# Design review: a minibinder against an ABM domain-containing protein

The surface that the binder covered on its target, an ABM domain-containing protein, combined helices with loops. The helices offered charged and polar side chains beside a small hydrophobic patch, while the loops presented nonpolar side chains, acidic groups and exposed backbone.

Target sequence: MIKVIIERRIMPGLEEEFEQAAREAMRVSLGVRGFVGGETLVELGHTDRRLMITKWRDLRAWKEWHASEARADAMQRILPLLTEDETIRVYEPGY

The starting design was a 68-residue minibinder that met this surface with two helices.

Starting sequence: MTDEEFKRRYEKIRAGLVASLARLNAVDATGDRGMDARALRRALKARMKDLGQQVRALYNQRQREKAQ

Structure prediction before any mutation:
């Protein structure tokens, strides 16, 4: 199992629009091969700061989703709402 | 740039994103897959991409000015 952690900065005033688009993207990922689960967090006191933690069976599953047309389509609704590029970091289990 | 001009440009971009996203969601809700609907979706997505680039440029300019 691996975790993919995504950090995003939302344009102030578009948090609700972002949440709607992000929920739809998560819904799409539920049908993707190797997706295990995910959660979306907001930093307390900073409604523009979002953290998404996703779990995948393996790196291959993440790479296939990351390069997929389905993800690209979902991201077309999300990326314009950000004030900077998202950060994506991939983790394997540590002790 | 003044704080007033930054706010004015920021709000114009935000309003454009809200309007474009609302139109895109409305087209999606129709389920229409015809050529006109596909063209409209493409145009709305392109406009959103352009507006997103504008807000990032606005923020980058602001950050450079604060660092000077």
């Amino acid at each position: 199992m691996i975790k993919v952690i995504i950090e995003r900065r939302i344009m102030p005033g578009l948090e609700e629009e972002f949440e709607q688009a992000a929920r739809e993207a998560m819904r799409v990922s539920l049908g993707v091969r190797g997706f295990v689960g995910g959660e979306t967090l907001v930093e307390l006191g900073h409604t523009d700061r979002r953290l998404m933690i996703t779990k995948w069976r393996d790196l291959r599953a993440w790479k296939e989703w990351h390069a997929s047309e389905a993800r690209a389509d979902a991201m077309q609704r999300i990326l314009p709402l950000l004030t900077e590029d998202e950060t994506i970091r991939v983790y394997e289990p540590g002790y | 740039m003044t704080d007033e001009e930054f706010k004015r440009r920021y709000e114009k971009i935000r309003a454009g994103l809200v309007a474009s996203l609302a139109r895109l969601n409305a087209v999606d809700a129709t389920g229409d897959r015809g050529m006109d609907a596909r063209a409209l979706r493409r145009a709305l997505k392109a406009r959103m991409k352009d507006l997103g680039q504008q807000v990032r440029a606005l923020y980058n300019q602001r950050q450079r000015e604060k660092a000077q």

All structures and binding effects described here were computed, and none was measured. Each round was compared with the parent sequence, meaning the best design up to that point.

## Round 1: L17F and K45N

The model suggested that L17F with K45N left affinity lower than before. On binder helix 1, Leu17 had rested against target Leu14, and the larger phenylalanine also reached Met11, Pro80 and Leu81. On helix 2, Lys45 had formed a salt bridge with target Asp73 and a hydrogen bond with Gln76, whereas the short, neutral asparagine only grazed Gln76 and Arg77. The lost polar contacts may have outweighed the added packing, and neither substitution was kept.

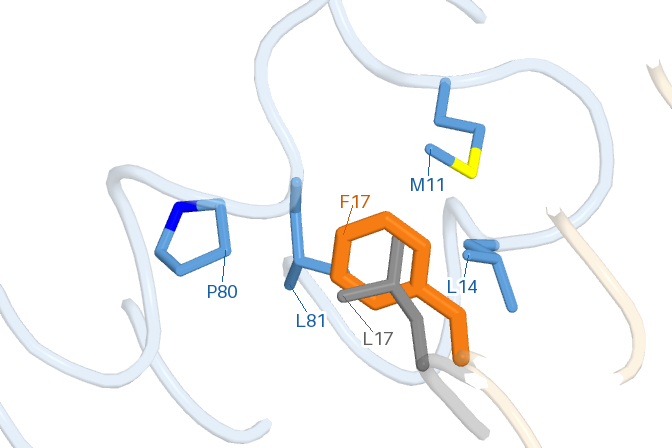
L17F beside target Met11, Leu14, Pro80 and Leu81, with the old side chain gray, the new one orange and target residues blue. These views use one predicted model apiece and draw its polar contacts as dashes; some don't hold up in repeat predictions, and the text doesn't count them.

## Round 2: G52I and R56H

The predicted outcome of G52I with R56H was a greatly destabilized complex. On binder helix 2, Gly52 had lightly brushed target Pro80. Binder Arg56 had hydrogen-bonded to the target backbone at Leu79 and Leu82, lain against Thr83 and paired with Asp85. The variant could not be placed reliably and was dropped. Crowding by isoleucine and the shorter reach of histidine were both plausible causes.

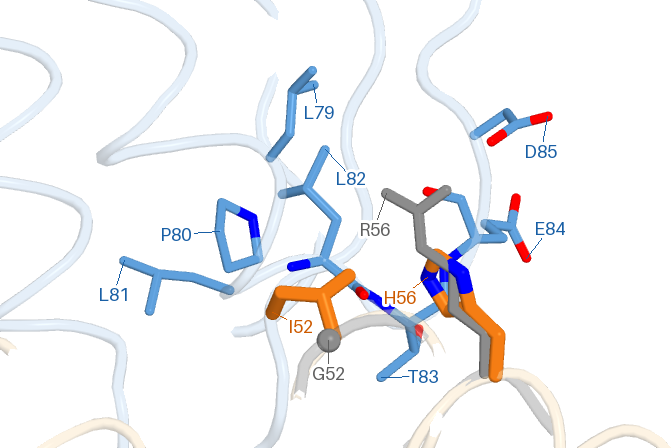
R56H and G52I laid onto the parent's pose, beside target Leu79 through Asp85.

## Round 3: R56V

For R56V alone, the computed binding verdict was strongly unfavorable, and no dependable binding geometry emerged. A valine side chain could supply neither arginine's hydrogen bonds to the target backbone nor its charge opposite target Asp85. This suggested that binder Arg56 was an anchor, and it stayed.

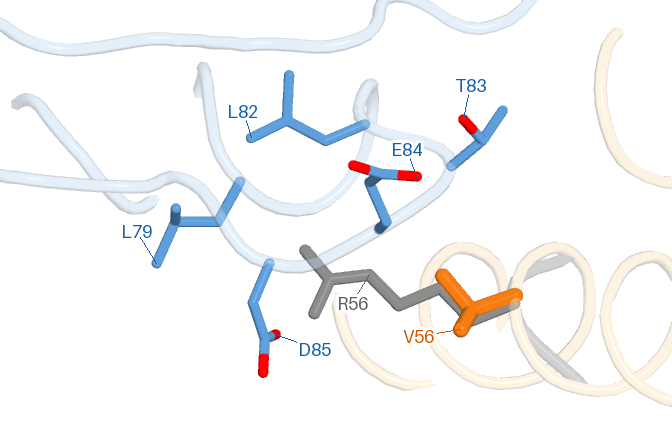
R56V laid onto the parent's pose, near target Leu79, Leu82, Thr83 and Asp85.

## Round 4: R14E and N25E

R14E with N25E was predicted to weaken binding severely. On binder helix 1, Arg14 had lain across target Met11, Gly13 and Leu14, and Asn25 had hydrogen-bonded to target Arg77. Two new negative charges may have suited this partly acidic surface poorly, but the variant's placement was too uncertain to tell. Both were discarded.

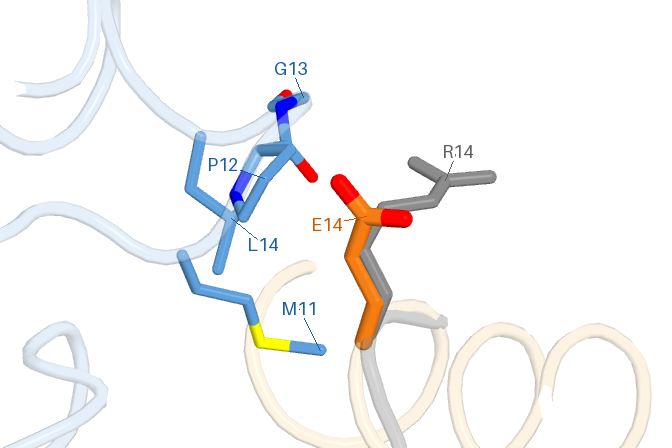
R14E laid onto the parent's pose, beside target Met11 through Leu14.

## Round 5: N25H and G52V

When N25H with G52V was set against the parent sequence, the predicted advantage lay heavily with the parent. The model found no convincing arrangement for the complex. Histidine may have disrupted the hydrogen bond to target Arg77, or valine may have lacked room near target Pro80. Both replacements of binder Gly52 so far had added branched bulk, but neither had been tested alone.

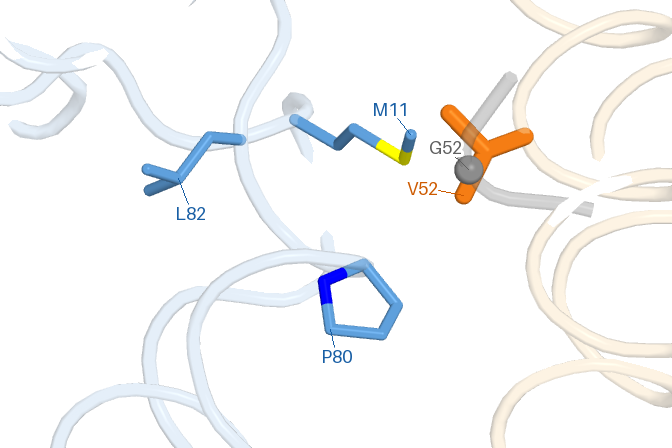
G52V with target Met11, Pro80 and Leu82.

## Round 6: M48W

M48W was evaluated for its effect on binding, and the computed call was strongly unfavorable. Flexible Met48 on binder helix 2 had fitted against target Pro80. The tryptophan variant had no reliable placement, possibly because its rigid rings needed more space than the interface offered. Methionine was retained.

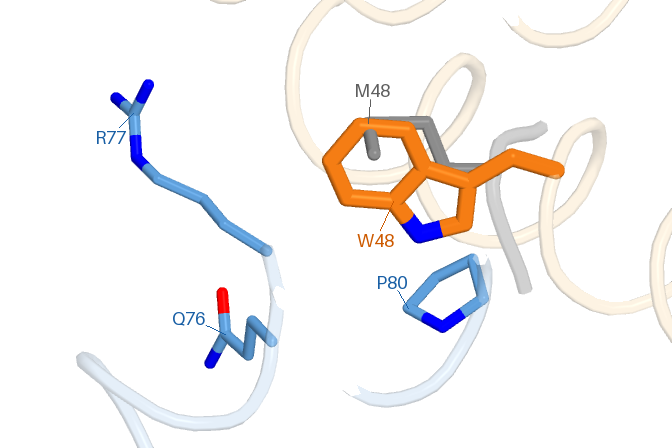
M48W with target Gln76, Arg77 and Pro80.

## Round 7: R14Q and L17R

The model suggested that R14Q with L17R left affinity far lower than before. Both binder positions had contacted target Leu14, and their new contacts could not be established. Arginine at position 17 probably brought a charge into nonpolar surroundings, although the shorter side chain at position 14 could also have contributed. The parent sequence stood.

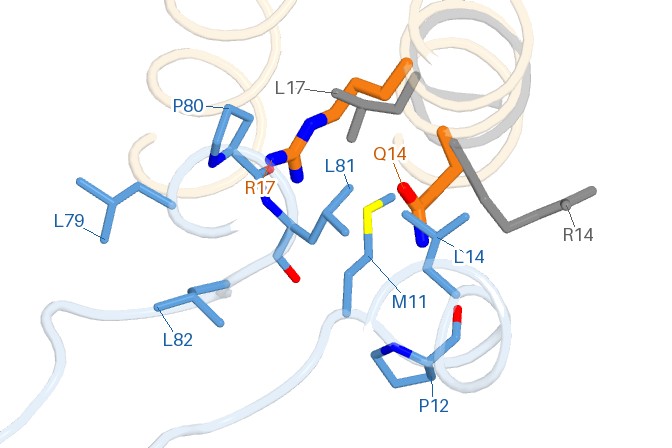
R14Q and L17R laid onto the parent's pose, near target Met11, Pro12, Leu14 and Leu79 through Leu82.

## Round 8: N25E

The modelled outcome of N25E alone was a much less stable complex. The binder adopted a different pose, in which Glu25 made no lasting target contact. Glutamate might have seemed a natural partner for target Arg77, but the shorter, neutral asparagine apparently fitted better and was kept. N25E could therefore have accounted for round 4, leaving the effect of R14E unresolved.

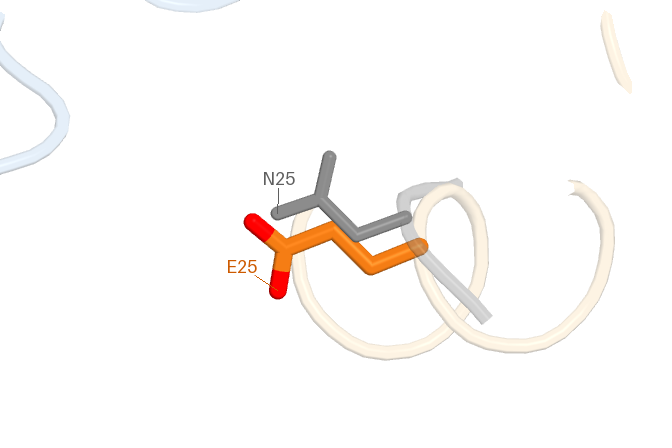
N25E with the parent laid onto the new pose and no target residue close enough to draw.

## Round 9: R41M and R62Y

For R41M with R62Y, the predicted binding verdict was favorable. Neither helix 2 position held a steady target contact before or after. Elsewhere, binder Leu17 gained packing against target Leu81, and binder Arg56 gained a hydrogen bond to the backbone of target Glu84. Binder Lys45 also came close to the similarly charged target Arg77. The benefit seemed indirect and could not be assigned to either substitution. Both entered the parent sequence.

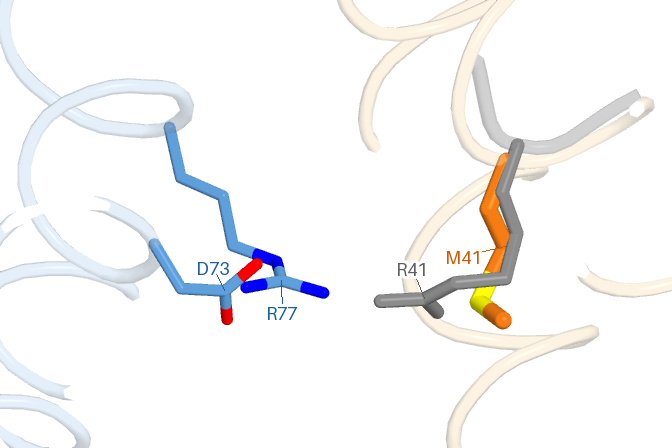
R41M with target Asp73 and Arg77.

## Round 10: L24P

L24P was predicted to weaken binding sharply. Binder Leu24 had leaned against target Arg77, and the variant gave no trustworthy pose. Proline lacks the backbone hydrogen that supports a helix, so it probably distorted helix 1 as well as removing that packing. Leucine stayed.

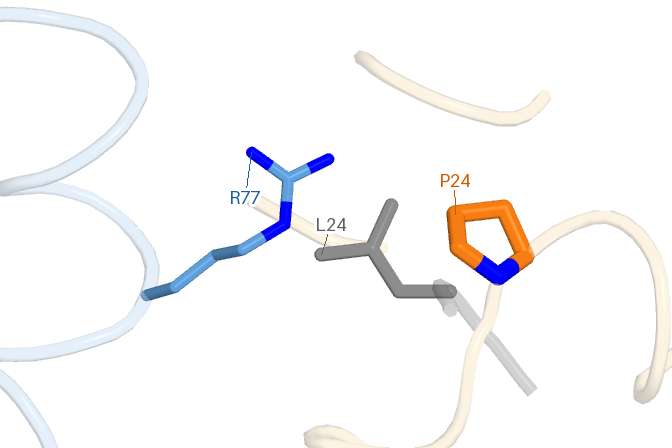
L24P laid onto the parent's pose, beside target Arg77.

## Round 11: I13M

Between I13M and the parent sequence, the computed advantage went to the variant. Ile13 on binder helix 1 had touched target Met11, whereas methionine made no persistent contact. Binder Tyr59 gained packing against target Pro12, but binder Tyr10 and Arg14 lost theirs with target Met11, as did binder Leu17 with target Leu14. These contacts did not explain the gain. I13M was carried forward.

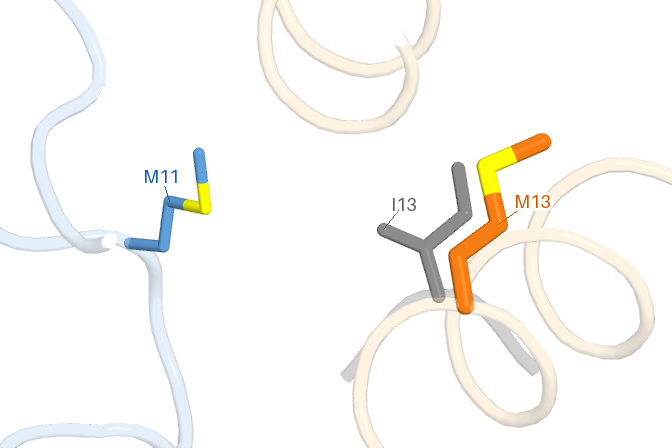
I13M with target Met11.

## Round 12: V55A

V55A was assessed for binding, and the predicted call was favorable. On binder helix 2, alanine preserved valine's contact with target Met11. Binder Tyr10 regained its packing there, and binder Arg14 gained a hydrogen bond to the backbone of target Gly13. The smaller side chain may have let this loop settle more closely against the binder. V55A joined the parent sequence.

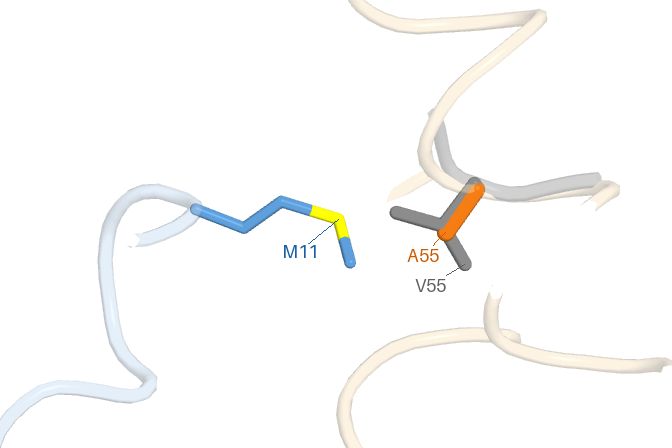
V55A with target Met11.

## Round 13: M48I and Q63K

The model suggested that M48I with Q63K left affinity about where it was. Binder Met48 had by then contacted target Arg77 and Pro80, and isoleucine kept only Pro80. Position 63, further along helix 2, had no steady contact in either form. Binder Leu17 and Leu21 gained packing against target Leu14 and Leu81, respectively, and binder Lys45 no longer sat close to target Arg77. These shifts may have balanced out, and neither substitution was adopted.

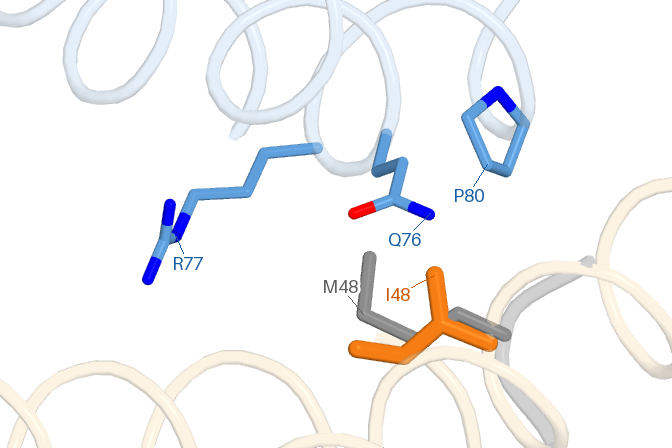
M48I with target Gln76, Arg77 and Pro80.

## Round 14: Y10M

The predicted outcome of Y10M was a complex of essentially unchanged stability. Tyr10 on binder helix 1 had contacted target Met11 and Pro12 and hydrogen-bonded to the latter's backbone. Methionine kept only the Met11 contact, and the bond from binder Arg14 to target Gly13 also disappeared. Nonpolar packing thus appeared sufficient here, though the parent sequence kept tyrosine.

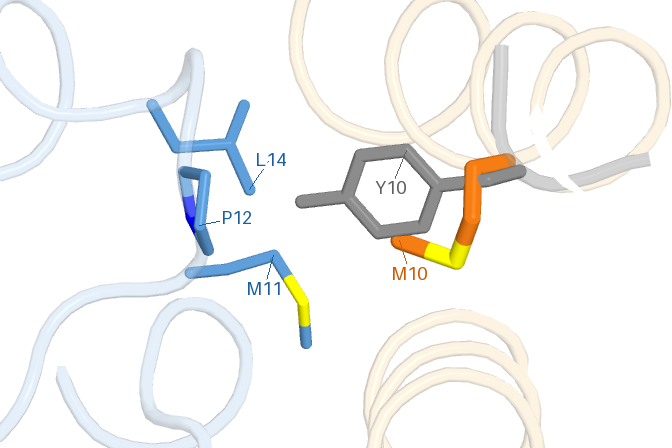
Y10M with target Met11, Pro12 and Leu14.

## Round 15: L17W and R56Y

For L17W with R56Y, the computed binding verdict was strongly unfavorable. Binder Leu17 had only skimmed target Met11, Leu14 and Pro80, while binder Arg56 had engaged target Thr83, Glu84 and Asp85. The variant could not be positioned with confidence and was rejected. Losing arginine's charge and reach was a likely cause, given round 3, though tryptophan's bulk may have added to it.

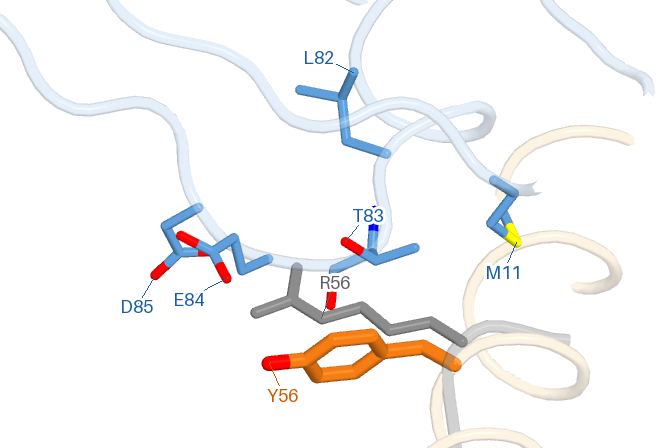
R56Y laid onto the parent's pose, near target Met11 and Leu82 through Asp85.

## Round 16: L21R

L21R was predicted to weaken binding greatly. Leu21 on binder helix 1 had nestled against target Glu17 and Arg77. Arginine could in principle have paired with that glutamate, but no credible pose emerged. Crowding or repulsion from target Arg77 may have prevailed, and leucine was retained.

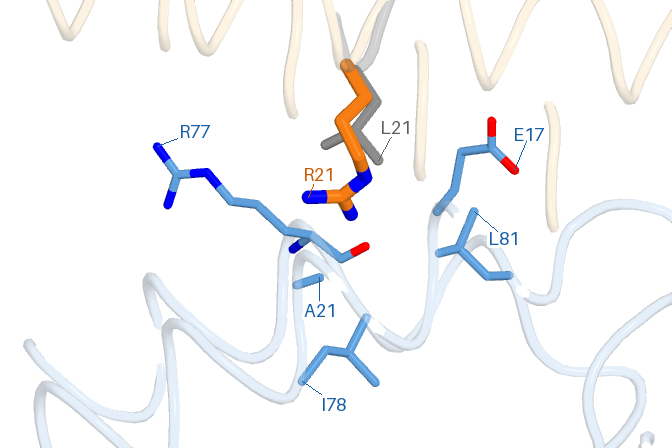
L21R laid onto the parent's pose, near target Glu17, Ala21, Arg77, Ile78 and Leu81.

## The best design and what the target favored

The best design came from round 12 and carried I13M, R41M, V55A and R62Y. Its predicted binding ranked far above that of the start, and its interface was modelled with confidence.

Final sequence: MTDEEFKRRYEKMRAGLVASLARLNAVDATGDRGMDARALMRALKARMKDLGQQARALYNQYQREKAQ

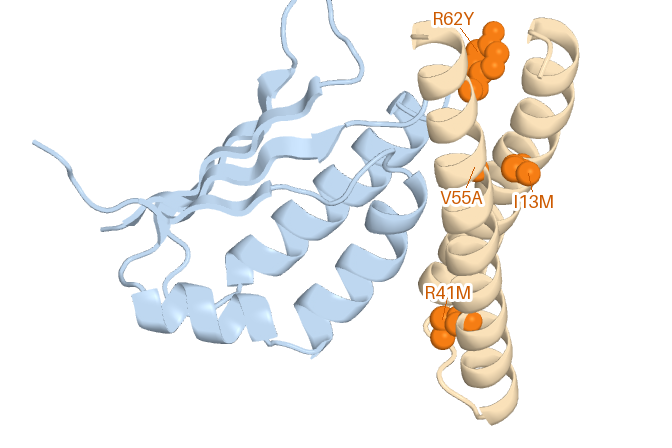
The whole final complex, with the target pale blue, the binder pale orange and side chains that differ from the start as orange spheres.

The predictions favored arginine at binder position 56, reaching the backbone of target Thr83 and the charge of Asp85. Around target Arg77, they favored binder Leu21 and Leu24 for packing and neutral Asn25 for hydrogen bonding. Salt bridges from binder Asp28 to target Arg77 and from binder Lys45 to target Asp73 persisted, although neither was tested in isolation.

Moderate nonpolar side chains, methionine or isoleucine, suited binder position 48 over target Pro80. Beside target Met11, alanine was preferred to valine at binder position 55, and either tyrosine or methionine served at position 10. Binder Met13 and the Met41 and Tyr62 pair were favored without steady contacts of their own.

The predictions argued against replacing binder Arg56, and against arginine at 21, proline at 24, glutamate at 25 and tryptophan at 48. Replacing binder Arg14, or putting larger side chains at 17 or 52, also looked risky, though that evidence came only from paired substitutions.